# A minibinder against a DUF3322 domain-containing protein

An isoleucine on one of the target's strands lay at the heart of this site, with aromatic and leucine side chains of the starting binder gathered around it. The target was a DUF3322 domain-containing protein from Cyanobacteriota, and the binder a 93-residue miniprotein that met it mainly through helix 1. All structures and outcomes here were computed, and none was measured in an assay.

Target sequence: MIVTVRDPKILKSLEPEKVRTYLQMHHWQEQRQIEDKAAIWTRKNETGQEFEILLPLKSEFLDFPRRMAEVLQTLEEASQTSQLEILGDLFTSASNVTIQGIVTNLQEGATTVQVTLMGVIVDKLRRILLELDEPVYELAVKAYQARIPVLCQGDLVKQSRSFILHNPHNFTLDLEAWNS

Starting binder: QKLKLYLYNGKELKKYKVKMKERFSGGKRTFTFNIFLYPDSEVDGSDVFSAMFYSALFLFYQGNLKGIDPDDVEIKFSPDGNILIIEFIIPEN

The two are predicted to dock like this:
């Protein structure tokens, strides 16, 4: 079973420079650029089969997510690496996202509470760290004690082996959660 | 144990049959979620992400998520591709 990535928000979060670095590391060669809008990359496999990627360079273009989906599909075909694994290697940050998570740890500081969420980011379950002030951290305490998942918006950044959610806002209890 | 999983991917609600099996071996508790995929259906990455989260949430509601390291959660497909398998391992104390 091949898993495809179609979420435009995920695809739009892919940075062309990170993809460029990935292509270089995986022995793709940049052939040319088209007016700073796109770059053409090629690679041959062991049997001489040639693959071509049009890498979009401007995320403000409406077709950027679609073209990034095409990049992932071609990378999967050329390398026999799943699109999820490739996306996991490429993903480092996303701004203005909503995170769904399970509060697994609370650590009280002087004026803030460090909250650890367990949630899915791209290819697997991850630890997500954020800091909340009064009165919002009381919702995190309630979620932890009552075993209620949460939603929170912010700017997600991969840092070492964890993720940090910057500028957390609209932290709420996810009361429509799955019930067994 | 049988349960149903409803996933919303922005346009449609999908319903999956799910069986959960609990196993004890070598001082470890293992929870295995078998999510039965429809023949001919396309599996989106968001469906996999949601299945993983809701499996974890199910364990959380039961009080069984404590002690799970997210790095020890496995995702795989059955050899014929018809079952998405999510496995959670809780090591002994």
């Amino acid at each position: 079973m091949i898993v495809t990535v179609r979420d435009p928000k995920i695809l739009k979060s892919l940075e062309p420079e990170k993809v460029r670095t990935y292509l270089q590391m995986h022995h793709w060669q940049e052939q040319r650029q088209i007016e700073d809008k796109a770059a053409i990359w090629t690679r041959k496999n062991e049997t001489g089969q040639e693959f071509e990627i049009l890498l979009p360079l401007k995320s403000e273009f409406l077709d950027f997510p679609r073209r990034m989906a095409e990049v992932l599909q071609t990378l999967e075909e050329a390398s026999q690496t799943s699109q999820l694994e490739i996306l996991g290697d490429l993903f480092t940050s996303a701004s203005n996202v909503t995170i769904q998570g399970i509060v697994t740890n609370l650590q009280e500081g002087a004026t803030t509470v460090q909250v650890t969420l367990m949630g899915v980011i791209v290819d697997k379950l991850r630890r997500i760290l954020l800091e909340l002030d009064e009165p919002v951290y009381e919702l995190a305490v309630k979620a932890y004690q009552a075993r209620i998942p949460v939603l929170c918006q912010g700017d997600l950044v991969k840092q070492s082996r964890s993720f940090i959610l910057h500028n957390p806002h609209n932290f709420t209890l996810d009361l429509e959660a799955w019930n067994s | 144990q049988k349960l149903k999983l409803y996933l919303y991917n922005g346009k449609e609600l999908k319903k999956y049959k799910v069986k959960m099996k609990e196993r004890f071996s070598g001082g470890k508790r293992t929870f295995t979620f078998n999510i039965f995929l429809y023949p001919d259906s396309e599996v989106d990455g968001s469906d996999v992400f949601s299945a993983m989260f809701y499996s974890a949430l199910f364990l959380f509601y039961q009080g069984n998520l404590k002690g799970i390291d997210p790095d020890d959660v496995e995702i795989k497909f059955s050899p014929d591709g018809n079952i998405l398998i999510i496995e959670f391992i809780i090591p002994e104390n």

Each round made one substitution in the baseline, the best binder up to that point.

## Strand 3 and the far end of helix 1

Round 1, F33L, scored below the baseline. The binder's Phe33, on strand 3, had made no persistent contact with the target, yet the leucine variant could not be placed reliably. The ring may have supported the binder's own fold, but the interface offered no explanation.

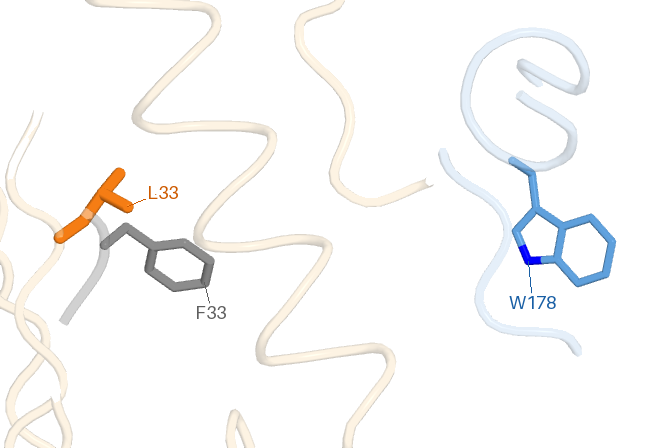
F33L with target Trp178; in the close-ups the old side chain is gray, the new one orange and target residues blue. The close-ups each come from a single predicted structure, whose polar contacts are dashed; the description keeps to bonds found in a majority of the models.

In round 2, F60I was expected to reduce affinity. Phe60 of helix 1 had rested against target Ile102 and Arg147, and with isoleucine the binding mode became uncertain. A shorter, branched side chain probably could not span those residues as the flat ring had. Phe60 stayed.

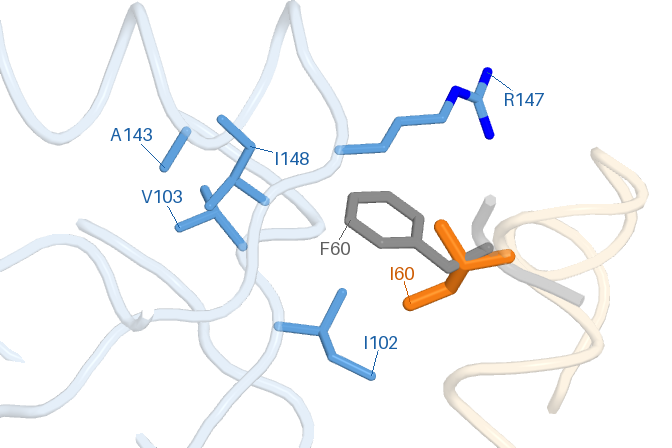
F60I with target Ile102, Arg147 and Ile148.

L57F, in round 3, left predicted affinity about unchanged. Leu57 of the helix lay against target Ile102 and Pro149, and phenylalanine kept both while also reaching Trp178. Leucine apparently covered this nonpolar patch well enough, and it was retained.

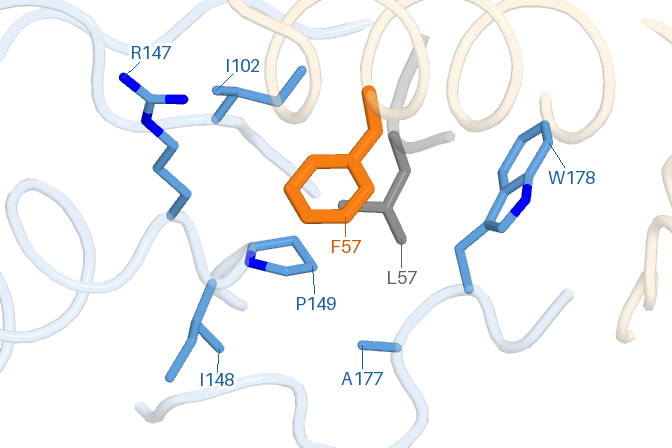
L57F with target Ile102, Pro149 and Trp178.

## The two ends of the target chain

Round 4 brought P79F, which scored far above the baseline and was carried forward. Pro79, on binder strand 4, had no lasting target contact, whereas phenylalanine settled onto Met1 and Val3 at the target's N terminus. The binder also shifted: its Val48 gained target Leu84, its Phe53 gained Gly119, its Phe49 lost Val120, and its Met52 exchanged Lys124 and Leu125 for Asp123. Covering the hydrophobic terminus plausibly helped, though the shift and the removal of a proline from a strand may also have contributed.

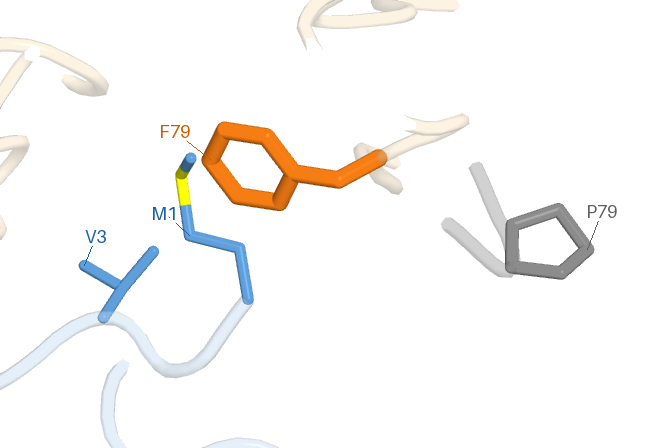
P79F with target Met1 and Val3, the old binder superimposed on the new pose.

K4I was computed to be neutral in round 5 and was dropped. Lys4, on binder strand 1, only grazed Trp178 and Asn179 near the target's C terminus, and isoleucine did no more. Binder Tyr61 lost its contact with target Ile102 and a backbone hydrogen bond to Arg147, at no evident cost.

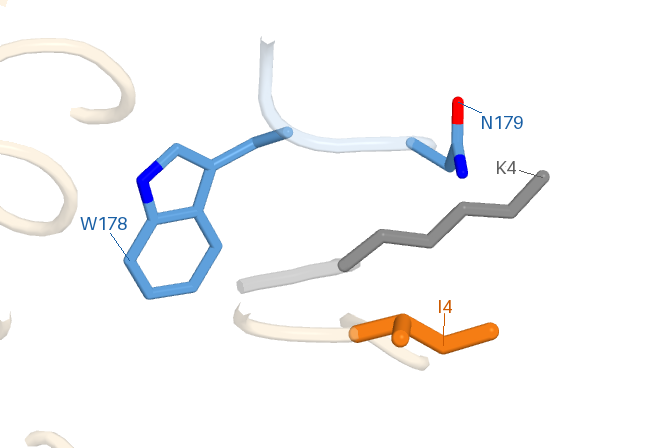
K4I with target Trp178 and Asn179.

Round 6 reversed the charge with K4E, which also scored level with the baseline. Glutamate brushed target Ser180 in place of Trp178 and Asn179, while binder Tyr6 picked up Asn179. With basic, nonpolar and acidic residues performing alike, position 4 seemed too peripheral to matter, and lysine remained.

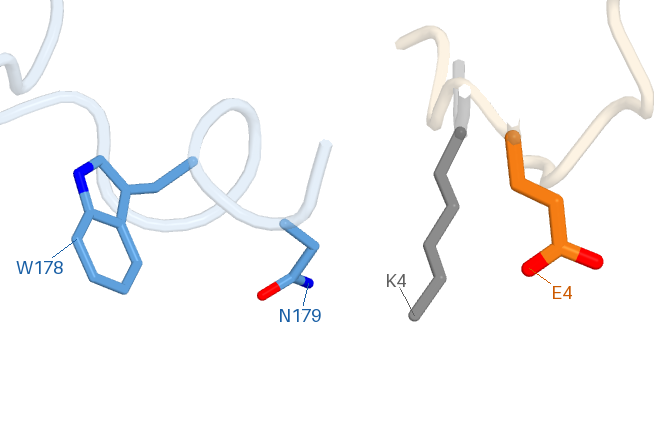
K4E with target Trp178 and Asn179.

## The middle of helix 1

Y54R, in round 7, made no appreciable difference to predicted affinity and was not kept. Binder Tyr54 had hydrogen-bonded to target Gln100 and leaned on Ala177; arginine held only the latter. Elsewhere the binder gained contacts from Leu57 to target Ala177 and from Pro70 to Met118, while its Tyr61 let go of Ile102 and Arg147. These gains and losses may have cancelled.

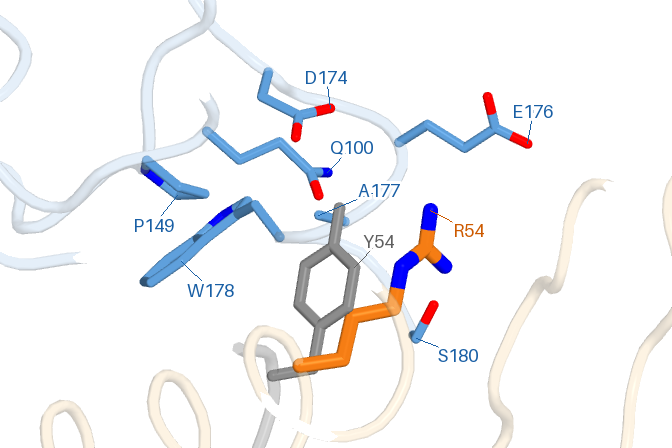
Y54R with target Gln100, Asp174, Glu176 and Ala177.

The substitution in round 8, A56F, was computed to be favorable and entered the baseline. Binder Ala56 had scarcely reached target Met118 and Leu125, but the ring pressed against both and against Ile102. Around it, binder Phe60 gained a backbone hydrogen bond to Arg147 and lost Met118, binder Pro70 gained Met118, and binder Phe53 left Ile102 and Pro149. The likeliest reading was that phenylalanine filled a hydrophobic gap over the target's strands that a methyl group had left open.

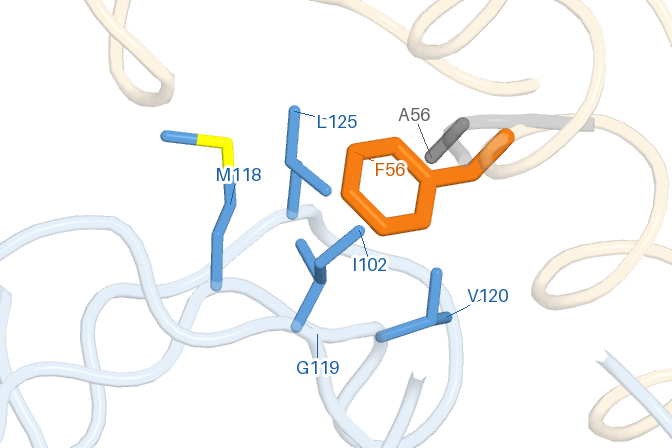
A56F with target Ile102, Met118 and Leu125.

## The acidic loop and the rim of the site

In round 9, D71N scored on a par with the baseline. Asp71, in the binder loop after the helix, formed a salt bridge with target Arg161. Asparagine gave up the ion pair but stayed against Arg161, hydrogen-bonding to its backbone and to Arg126. Binder Asp69 took over the bridge, and binder Pro70 reached Arg126. One polar network seemed as good as the other, and Asp71 stayed.

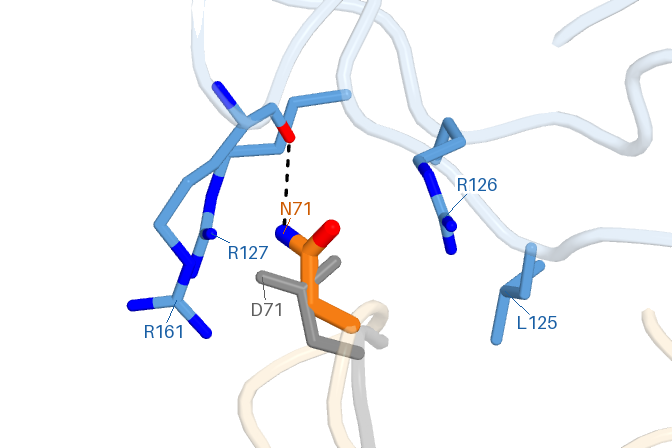
D71N with target Arg126, Arg127 and Arg161.

Round 10, F79L, was expected neither to enhance nor to reduce affinity. Leucine held target Met1 but lost Val3, which suggested that a nonpolar side chain on Met1 was sufficient and need not be aromatic. The baseline kept Phe79.

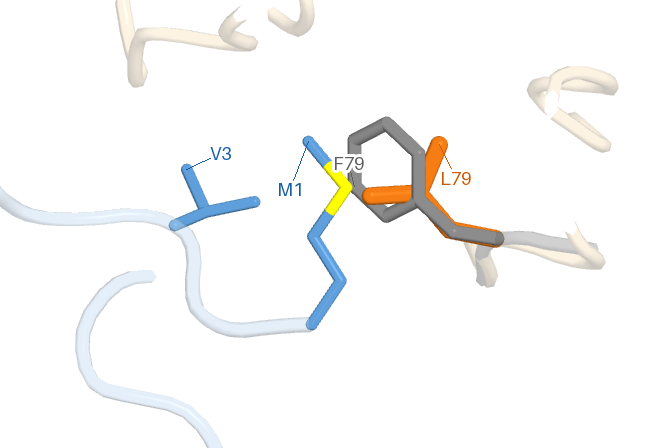
F79L with target Met1 and Val3.

D69E followed in round 11 and was computed to be neutral. Either acid formed a salt bridge with target Arg127, so the loop apparently absorbed the extra methylene. A new bridge from binder Glu42 to target Arg6 and a contact from binder Tyr61 to Trp178 brought no net benefit, and Asp69 was retained.

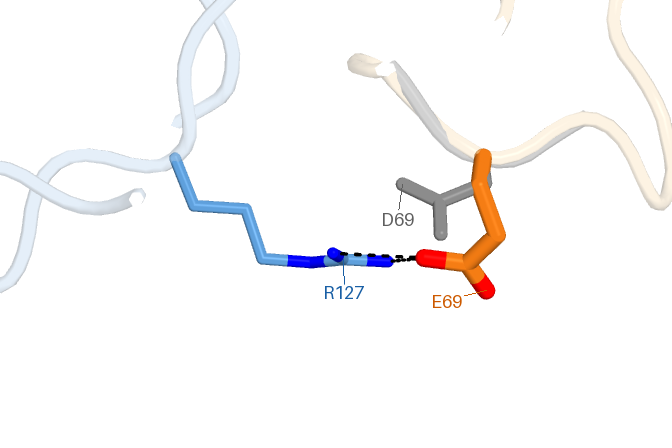
D69E with target Arg127.

With F79W in round 12, predicted affinity again held steady. The indole covered target Met1 and Val3 and added a hydrogen bond to the Met1 backbone. Since leucine, phenylalanine and tryptophan performed alike, the position appeared to need hydrophobic bulk more than a precise shape. Phenylalanine remained.

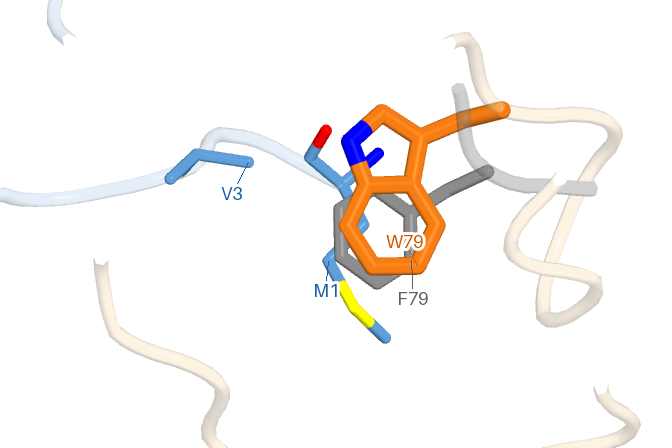
F79W with target Met1 and Val3.

Y6E, in round 13, scored about the same as the baseline and was set aside. Tyr6 of binder strand 1 had touched Ser180, the target's last residue, while glutamate found no consistent partner. That contact evidently contributed little.

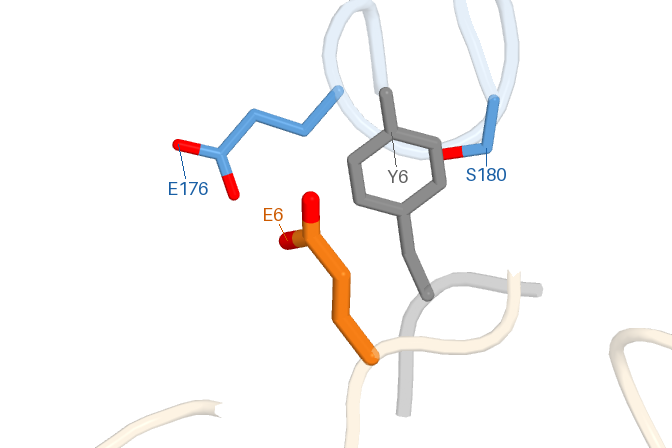
Y6E with target Glu176 and Ser180.

## The target's turn from Val120 to Lys124

Round 14, I75R, was computed to be strongly unfavorable. Ile75, on binder strand 4, had nestled against target Val120, Asp123 and Lys124, and the arginine variant gave no dependable binding mode. A long, charged side chain was probably hard to accommodate beside Val120 and Lys124, even with an aspartate nearby, or it may have disturbed the binder's fold. Isoleucine stayed.

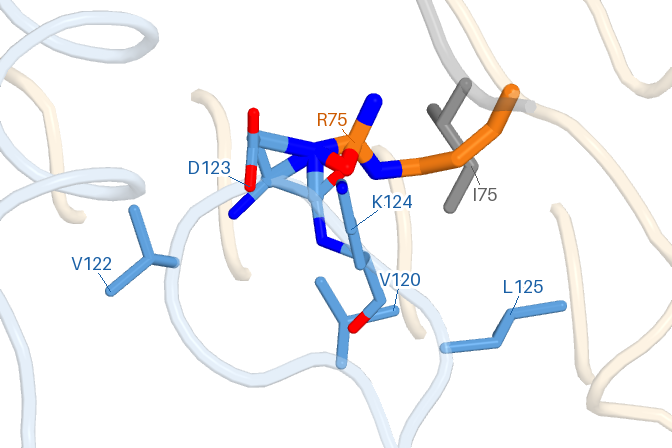
I75R with target Val120, Asp123 and Lys124.

In round 15, F49T was expected to enhance affinity and was adopted. Phe49, early in the binder's helix, by then touched only target Val122. Threonine kept that contact, added Val120 and hydrogen-bonded to the Val122 backbone, while binder Phe53 also gained Val120. Turns often expose unpaired backbone groups, and a small residue carrying both a hydroxyl and a methyl seemed to suit this one better than a ring.

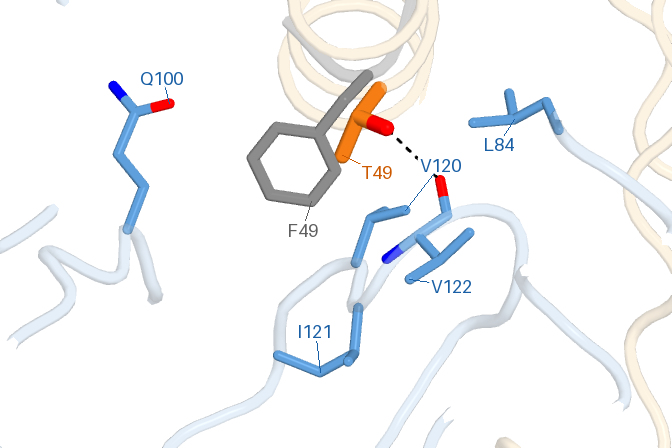
F49T with target Leu84, Val120 and Val122.

I75V, in round 16, scored below the baseline and was not kept. Valine still touched target Lys124, as isoleucine had, but the preceding binder loop changed its grip. Its Pro70 lost target Leu125 and Arg127, and its Asp71 stopped packing against Arg161 while gaining a salt bridge to Arg127. Taken with the arginine result, this suggested that position 75 needed a nonpolar residue of about isoleucine's size, perhaps to brace that loop.

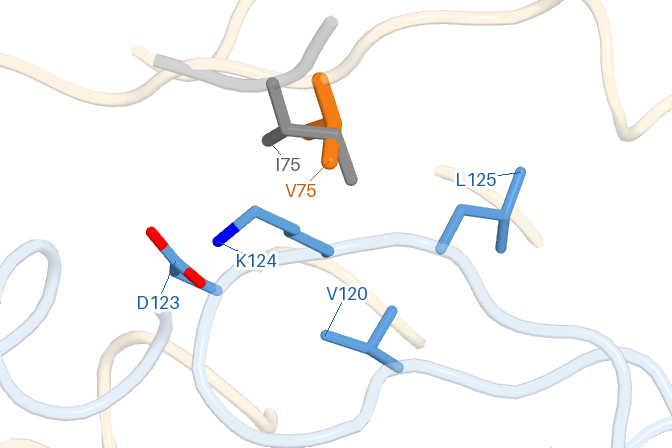
I75V with target Val120, Lys124 and Leu125.

## The whole interface

The best design combined P79F, A56F and F49T. It scored far above the starting binder, and its interface was predicted with confidence.

Final binder: QKLKLYLYNGKELKKYKVKMKERFSGGKRTFTFNIFLYPDSEVDGSDVTSAMFYSFLFLFYQGNLKGIDPDDVEIKFSFDGNILIIEFIIPEN

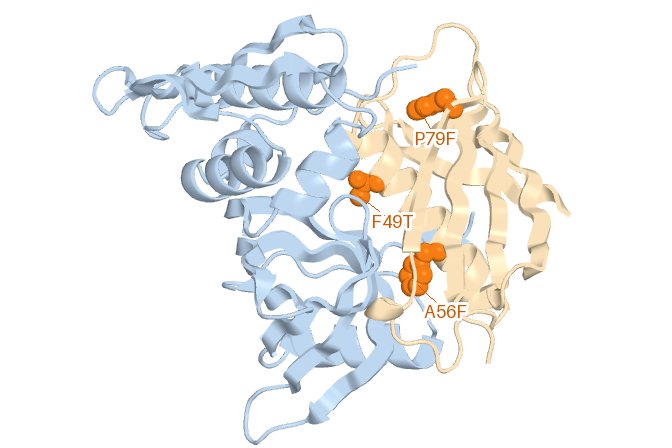
The final complex, with the target pale blue, the binder pale orange and the side chains from F49T, A56F and P79F as orange spheres.

The predictions favored a binder helix with a broad hydrophobic face laid over target Ile102, Met118, Val120 and Leu125. Phenylalanine was preferred at binder positions 56 and 60, alongside Met52 and Phe53, and either leucine or phenylalanine served at 57. At binder position 49 they favored threonine, small and able to hydrogen-bond to the backbone of the target's turn. On strand 4 they favored isoleucine at 75 and a sizeable nonpolar residue at 79 to cover target Met1.

The edges were more permissive: the binder loop facing the target's arginines accepted either acid at 69 and aspartate or asparagine at 71, and the substitutions at 4, 6 and 54 changed little. The choices to avoid in the binder, by these predictions, were proline at 79, alanine at 56, a bulky ring at 49, trimming Phe33 or Phe60 to an aliphatic residue, and valine or, above all, arginine at 75.